The target is the anti-anti-sigma factor of Couchioplanes caeruleus.

Target sequence: MAGTNVGRQSPRPLVVTCVRRGGGRQRIRVIGDLDASAVAGFHAKVTPLVAPPARIVELDLVGVGFCDVAGGRELLMLRCQAARQQIRLDLVAAHPAVWFLLHLLDEQAWLLHPGQQ

Starting antibody Fv, numbered sequentially along each chain: VH: DVQLQESGPSLVKPSQTLSLTCSVTGDSVSSKAWSWIRKFPGNRLEYMGYVNVLGVAYYNPSLKSRISITRDTSKNQYYLDLNSVTTEDTATYYCANRSGTYWGQGTLVTVSA VL: DIVLTQSPATLSVTPGNSVSLSCRASQSVKRLLHWYQQKSHESPRLLIKFTTQRESGIPSRFSGSGSGTDFTLSINSVETEDFGMYFCQQSTGDTATFGGGTKLEIK

Predicted complex (target, then binder):
């Protein structure tokens, strides 16, 4: 069975990488569009990475050039999952499109990058 | 456009539960995050909490044991329940979206024996 | 808890003059600092979001500045409709807090 593709591929498939930095800290980088067609793939690839023994997960979305409401809701779901596991999920970088969408969803505090000035 | 309307009792007795409704028109209650804010006599504002687009609520720690914020997407409403009220809960209660763009007109709730 | 301290508590001004209202945070709120106006018998009105971004429909005489712990709302050439209460609000973390307010009144 071709069982590893969890949905229709977009023209630019979502790429997820993770680098462990020690002390329970991880950095996850996502590249590609985060829209309704990509949410299942994002969920499948990212959810297992936001789990113990991780304690701080840095999410880097600078490579996400487009994000729609479905993508935004998936990001908020990930924040809630992290919180339930007592994992701090930090959005450390984001393309302006992601920041703007999450502002429209009235989720300001989590999604402002600390160095955004 | 988006309009918010608070409704509920204007008088509540001590130890009872204060229950308020915010009716939302011009948008779906599931498309935004929605807050409750109150203004005490003397013009002090307190942010009470909000419910996000997924229906998950977040509360001011000073109220956490007494407060519940919920929503009903079929009625396009969200709600405040505040348990075990005292006279210090007398205030004007506002509903608003979390970013503060849209506000209801406010409703005065007096807590008195 | 993050405490926002607004000063002065009351500011008396003659229309046409310019004023600055201060908001100081007990710890950094980065740029997640917002300003509201509330006139008598009205709901709060968002003026400035994210320290410097004027909300749609807000006159250009209102501006915000600062970062971290020290923030300022400036009103250039105060008009008679500007009198009322001004509140800062921070939105770091899961909830928010308001400052104690500054009353802007006619001198």
């Amino acid at each position: 069975m071709a069982g590893t593709n969890v949905g229709r591929q977009s023209p630019r498939p979502l790429v997820v990488t993770c680098v462990r930095r020690g002390g329970g800290r991880q950095r996850i980088r996502v590249i590609g569009d985060l829209d309704a067609s990509a949410v299942a793939g994002f969920h499948a690839k990212v959810t297992p990475l936001v789990a113990p023994p991780a304690r701080i997960v840095e999410l880097d979305l600078v490579g996400v050039g487009f994000c729609d409401v479905a993508g935004g809701r998936e990001l908020l779901m990930l924040r809630c999952q992290a919180a339930r596991q007592q994992i701090r999920l930090d959005l450390v970088a984001a393309h302006p499109a992601v920041w703007f969408l999450l502002h429209l969803l009235d989720e300001q505090a989590w999604l402002l990058h600390p160095g955004q000035q | 456009d988006v309009q918010l309307q608070e409704s509920g009792p204007s008088l509540v007795k001590p130890s009872q539960t204060l229950s308020l409704t915010c009716s939302v028109t011009g948008d779906s209650v599931s498309s935004k995050a929605w807050s409750w804010i109150r203004k005490f006599p003397g013009n002090r504002l307190e942010y009470m909490g909000y419910v996000n687009v997924l229906g998950v609520a977040y509360y001011n720690p000073s109220l956490k044991s007494r407060i519940s914020i919920t929503r009903d997407t079929s009625k396009n409403q969200y709600y405040l329940d505040l348990n075990s009220v005292t006279t210090e809960d007398t205030a004007t209660y506002y509903c608003a979206n979390r970013s503060g763009t849209y506000w209801g007109q406010g409703t005065l709730v007096t807590v008195s024996a | 808890d993050i405490v926002l301290t607004q000063s002065p508590a009351t500011l008396s001004v003659t229309p046409g003059n310019s004023v600055s209202l201060s908001c100081r945070a007990s710890q950094s709120v980065k740029r997640l600092l917002h300003w509201y106006q509330q006139k008598s018998h009205e709901s709060p009105r968002l003026l400035i979001k994210f320290t410097t971004q004027r909300e749609s429909g807000i006159p250009s005489r209102f501006s915000g500045s600062g970062s971290g712990t020290d923030f300022t709302l400036s009103i250039n050439s105060v008009e008679t409709e500007d009198f009322g209460m001004y509140f800062c609000q921070q939105s770091t973390g899961d909830t928010a807090t308001f400052g104690g307010g500054t009353k802007l009144e006619i001198k």

Every structure and binding outcome here is a computed prediction, with nothing measured in an assay.

Round 1 changes light-chain Phe50 to Asp in CDR-L2. The starting design has no reliable pose, so the old ring's contacts are unknown. Does the edit improve binding, or is it a liability?

Prediction: It improves binding. Asp50 makes no lasting target contact, so the contacts leave the gain unexplained. This variant becomes the parent, the best design so far and the basis for further edits.

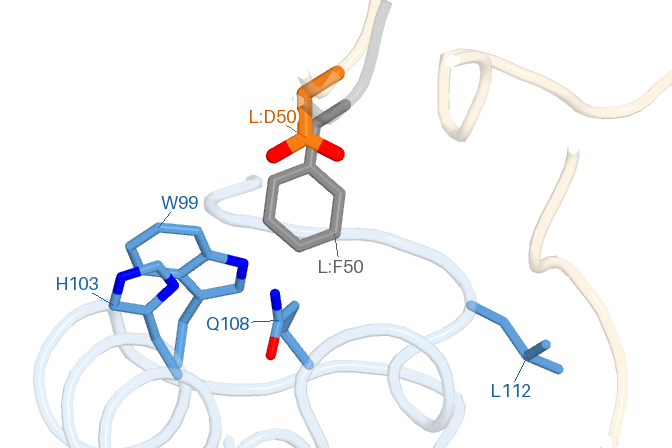
Light-chain Phe50 to Asp near target Trp99 and Gln108, with old side chains gray, new ones orange and target residues blue. Each close-up shows one of several predicted models, with close polar atoms joined by dashes; the text goes by what most predictions agree on, which may be fewer bonds.

Round 2 changes light-chain Lys30 to His and Leu32 to Asn in CDR-L1, where they only graze target Leu112 and Ala109, respectively. Would this make the binder better?

Prediction: Probably, yes, and both edits are kept. His30 packs against target Leu112, while Asn32 hydrogen-bonds to the backbone of target Ala109 and Leu111. An amide can satisfy backbone groups that leucine cannot, though either edit could be responsible.

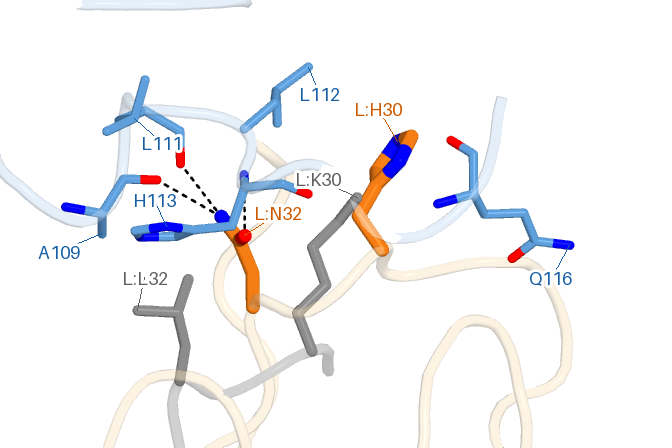
Light-chain Lys30 to His and Leu32 to Asn, with target Ala109, Leu111 and Leu112.

Round 3 changes heavy-chain Arg98 to Tyr in CDR-H3. The arginine forms a salt bridge with target Glu107 but also lies near the like-charged target Arg79. Does the edit raise binding?

Prediction: It doesn't; it lowers it sharply, leaving no dependable pose. The salt bridge probably outweighs the repulsion, and neutral tyrosine cannot replace it. The parent stays.

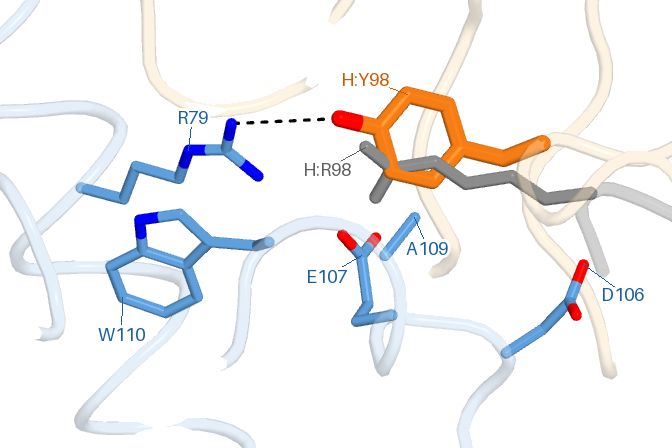
Heavy-chain Arg98 to Tyr, with target Arg79, Asp106 and Glu107.

Round 4 changes heavy-chain Tyr50 to Glu in CDR-H2 and light-chain His30 to Leu. The tyrosine hydrogen-bonds to target Arg79, and the histidine rests on target Leu112. Is binding preserved?

Prediction: No, it is greatly reduced, and both edits are dropped. Glutamate beside arginine and leucine beside leucine sound compatible, yet no reliable pose emerges to show which edit causes the loss.

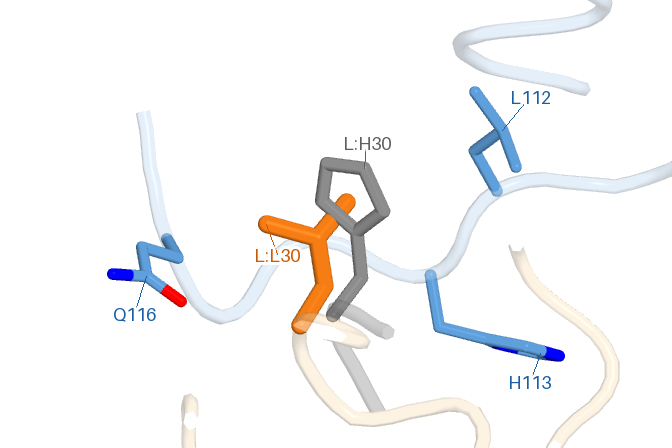
Light-chain His30 to Leu, with target Leu112, His113 and Gln116.

Round 5 changes heavy-chain Leu54 to Gly in CDR-H2. The leucine lies against Arg73, Leu76 and Met77 on a target helix. Is this harmful or helpful to the complex?

Prediction: Very harmful, with the pose now uncertain. Glycine has no side chain to cover this largely nonpolar patch, which leucine seems to fit well. The parent keeps Leu54.

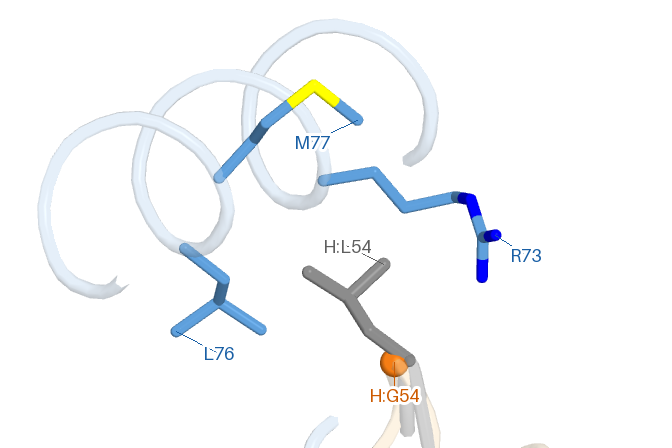
Heavy-chain Leu54 to Gly, with target Arg73, Leu76 and Met77.

Round 6 changes light-chain Asp50 to Phe, restoring the original residue where aspartate has no regular partner. What happens to binding?

Prediction: Binding increases, giving a new parent. Phe50 packs against target Trp99, Gln108 and Ala109, and heavy-chain Ala33 gains a backbone hydrogen bond to target Asp106. Since the opposite edit helps in round 1, the ring's value probably depends on context, perhaps on the revised CDR-L1 holding it against the target.

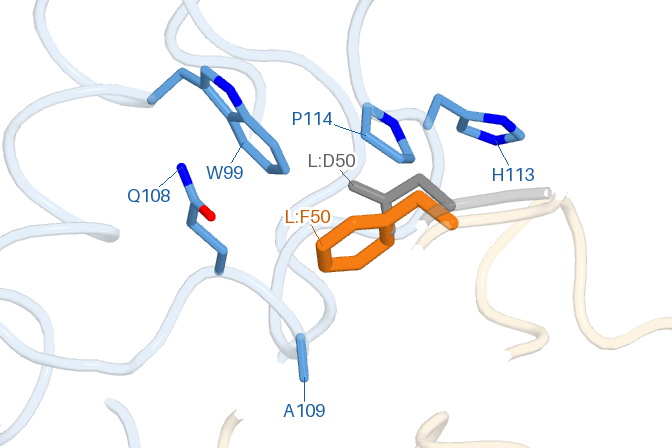
Light-chain Asp50 to Phe, with target Trp99, Gln108 and Ala109.

Round 7 changes heavy-chain Leu54 to Phe and Arg98 to Asn. Leu54 covers target Arg73, Leu76 and Met77, while Arg98 pairs with target Glu107 and makes a backbone hydrogen bond to target Asp106. Do these edits improve binding, or are they a liability?

Prediction: They are a serious liability and are discarded. No trustworthy pose remains. The ring may crowd the helix, or the lost charge may be enough alone.

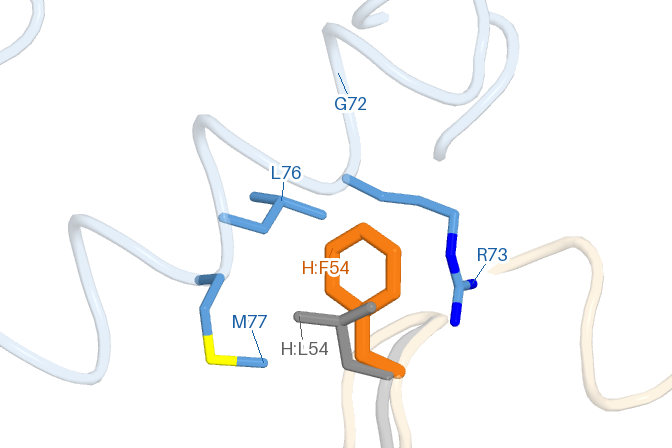
Heavy-chain Leu54 to Phe, with target Arg73, Leu76 and Met77.

Round 8 changes heavy-chain Val53 to Leu in CDR-H2, where valine sits against target Leu105. Would this make the binder better?

Prediction: Probably not; it looks worse, so Val53 stays. Leucine reaches target Arg73 and Leu76 as well as Leu105, but heavy-chain Ala33 loses its backbone bond to target Asp106. The extra bulk may nudge the neighboring loop out of place.

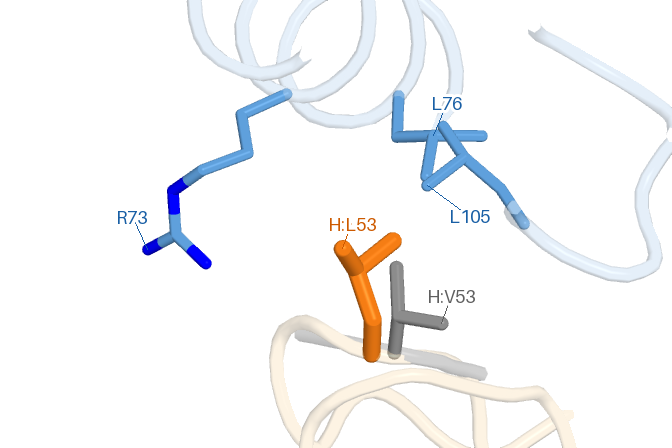
Heavy-chain Val53 to Leu, with target Arg73, Leu76 and Leu105.

Round 9 changes heavy-chain Val56 to Tyr, also in CDR-H2. The valine contacts target Cys80. Does the edit raise binding?

Prediction: It doesn't; it lowers it greatly, and the parent stands. Tyr56 touches target Cys80, Ala83 and Arg84, but the pose shifts. Despite new contacts elsewhere, heavy-chain Val53 leaves target Leu105 and heavy-chain Arg98 loses its salt bridge. The ring seems too large for the original arrangement.

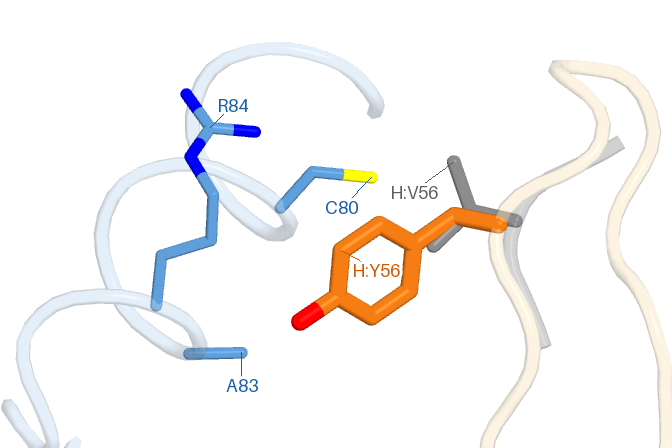
Heavy-chain Val56 to Tyr, with target Cys80, Ala83 and Arg84.

Round 10 changes light-chain His30 to Lys, its starting identity. The histidine now leans on target Leu112 and His113. Is binding preserved?

Prediction: No, it is much reduced, and His30 stays. Lysine packs on target Gln116 instead, while heavy-chain Asn97 loses its packing on target Asp106 and the Arg98 salt bridge breaks. The compact ring may steady the target loop in a way that benefits both antibody chains.

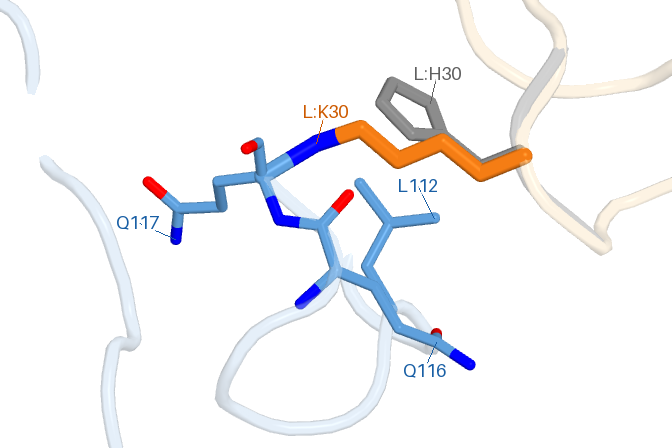
Light-chain His30 to Lys, with target Leu112, Gln116 and Gln117.

Round 11 changes heavy-chain Ala33 to Leu in CDR-H1 and Arg98 to Ser. Both make backbone hydrogen bonds to target Asp106, and Arg98 also pairs with target Glu107. Is this harmful or helpful?

Prediction: Strongly harmful, with no convincing pose, so neither edit is kept. Crowding by leucine and loss of the positive charge are both plausible causes.

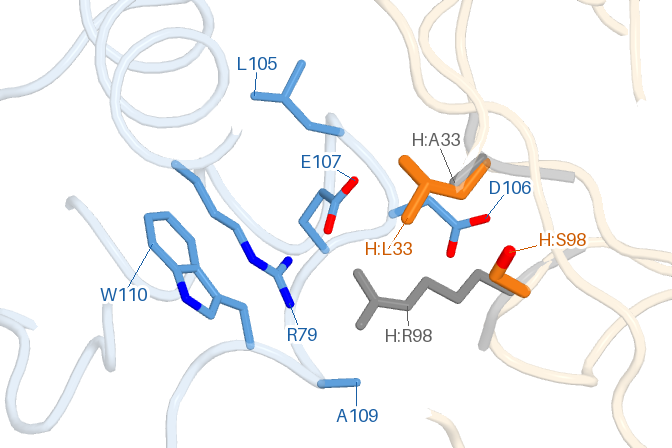
Heavy-chain Ala33 to Leu and Arg98 to Ser, with target Asp106 and Glu107.

Round 12 changes heavy-chain Asn97 to His in CDR-H3 and light-chain Asn32 to Trp. Asn97 touches and hydrogen-bonds to target Asp106; Asn32 bonds to the backbone of target Ala109 and Leu111. What happens to binding?

Prediction: Binding drops steeply and the pose becomes unreliable. Either ring might disrupt the close hydrogen bonding of a small amide. The parent keeps both asparagines.

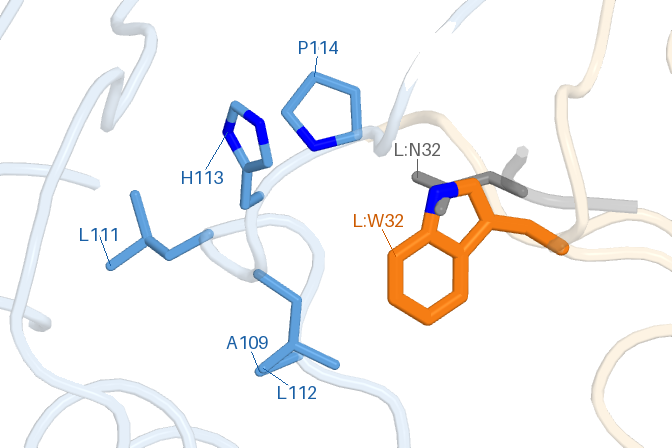
Light-chain Asn32 to Trp, with target Ala109, Leu111 and Leu112.

Round 13 changes heavy-chain Ala33 to Arg, at a position whose backbone bonds to target Asp106. Does this improve binding, or is it a liability?

Prediction: It is a major liability, yielding no credible pose, and Ala33 stays. Although arginine complements the nearby acids in charge, a backbone contact requires a close approach that probably leaves little room for a long side chain.

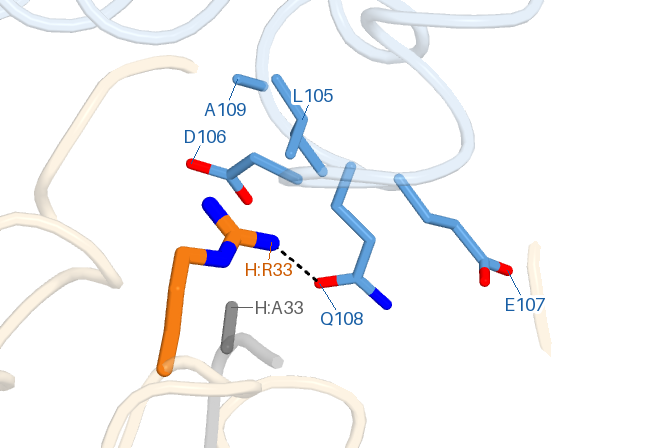
Heavy-chain Ala33 to Arg, with target Leu105, Asp106 and Glu107.

Round 14 changes heavy-chain Ser99 to Arg in CDR-H3 and light-chain Asn32 to Trp. Ser99 hydrogen-bonds to target Asp106, and Asn32 to the backbone of target Ala109 and Leu111. Would this make the binder better?

Prediction: Probably not; it looks far worse and is set aside. Arg99 forms a salt bridge with target Asp106 and contacts target His103, while Trp32 spreads over target Trp99, Gln108, Ala109, Leu111 and Leu112. However, heavy-chain Asn97 loses target Asp106 and light-chain His30 loses target Leu112. The larger residues may displace more valuable contacts than they add.

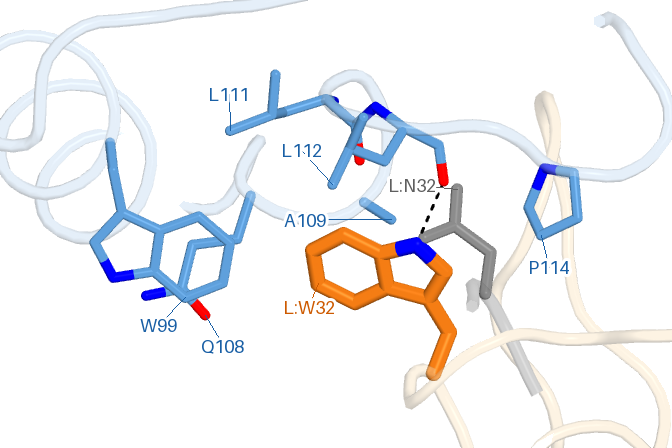
Light-chain Asn32 to Trp, with target Trp99, Gln108, Ala109, Leu111 and Leu112.

Round 15 changes light-chain Thr52 to Ser in CDR-L2, where threonine has no consistent target contact. Does the edit raise binding?

Prediction: It doesn't; binding is about flat, and the parent is retained. Serine hydrogen-bonds to Gln117, the target's last residue, but a bond to a presumably mobile chain end may be worth little.

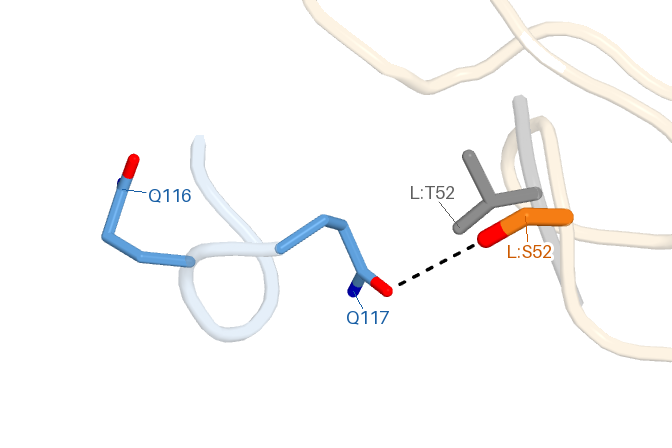
Light-chain Thr52 to Ser, with target Gln116 and Gln117.

Round 16 changes light-chain Val29 to Asp in CDR-L1 and Gly93 to Tyr in CDR-L3. Val29 makes no sustained target contact, while the Gly93 backbone hydrogen-bonds to target Arg79. Is binding preserved?

Prediction: Preserved and improved, so both edits enter the parent. Tyr93 packs against target Arg79 and Trp110, whereas Asp29 only brushes target Gln116. Heavy-chain Tyr58 replaces heavy-chain Tyr50 in bonding to target Arg79, and heavy-chain Arg98 no longer sits near that like charge. Aromatic rings suit arginine and tryptophan surfaces, but the two edits' contributions cannot be separated.

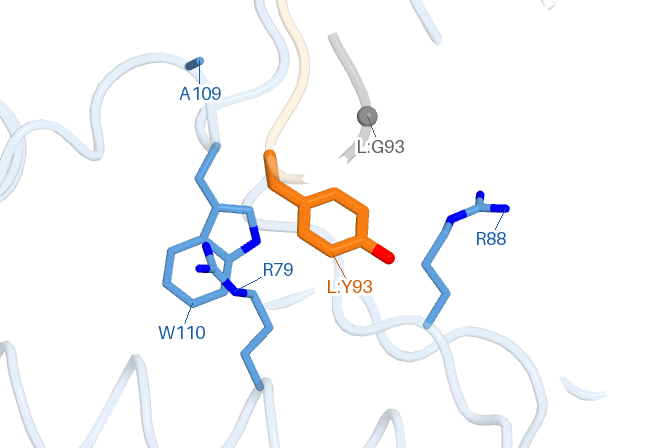
Light-chain Gly93 to Tyr, with target Arg79 and Trp110.

Round 17 changes heavy-chain Lys32 to Arg in CDR-H1 and Asn52 to Lys in CDR-H2. Lys32 rests on target Asp106; Asn52 lightly touches target Leu76, Arg79 and Glu107. Is this harmful or helpful?

Prediction: Severely harmful, with no well-defined pose, and the parent stays. The broader arginine tip may fit poorly, or the new lysine may be cramped and repelled by target Arg79.

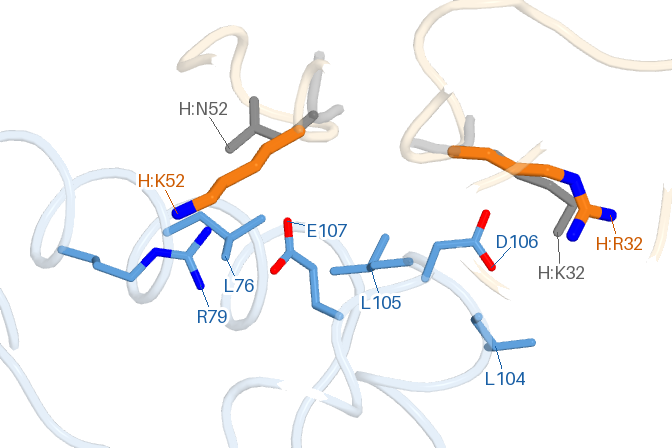
Heavy-chain Lys32 to Arg and Asn52 to Lys, with target Leu76, Arg79, Asp106 and Glu107.

The best design overall comes from round 16, with a confidently modelled interface and far better predicted binding than the start. It carries light-chain Val29 to Asp, Lys30 to His, Leu32 to Asn and Gly93 to Tyr, with the heavy chain unchanged.

Final sequence: VH: DVQLQESGPSLVKPSQTLSLTCSVTGDSVSSKAWSWIRKFPGNRLEYMGYVNVLGVAYYNPSLKSRISITRDTSKNQYYLDLNSVTTEDTATYYCANRSGTYWGQGTLVTVSA VL: DIVLTQSPATLSVTPGNSVSLSCRASQSDHRNLHWYQQKSHESPRLLIKFTTQRESGIPSRFSGSGSGTDFTLSINSVETEDFGMYFCQQSTYDTATFGGGTKLEIK

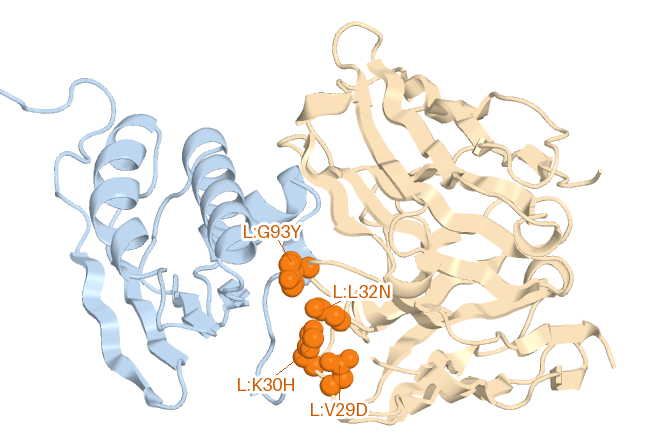
The final complex, with the target pale blue, the binder pale orange and side chains that differ from the start as orange spheres.

The predictions favor a close, polar fit around target Asp106. Heavy-chain Asn97, Ser99 and the backbone of small Ala33 supply hydrogen bonds, while Lys32 and Arg98 pack alongside. Every variant replacing Arg98 fares far worse, although its salt bridge to target Glu107 is not among the final contacts. Against target Arg73, Leu76, Met77, Cys80 and Leu105, the preference is for modest aliphatic side chains: heavy-chain Val53, Leu54 and Val56.

Elsewhere, the models favor rings, with light-chain Phe50 on target Trp99 and Gln108, light-chain Tyr93 on target Arg79 and Trp110, and heavy-chain Tyr58 hydrogen-bonding to target Arg79. Compact polar residues, light-chain His30 and Asn32, suit the target stretch from Ala109 to Gln116. The predictions argue against stripping the side chain from heavy-chain Leu54, enlarging heavy-chain Ala33, Val53 or Val56, and adding bulk or charge at the expense of the hydrogen bonds around target Asp106.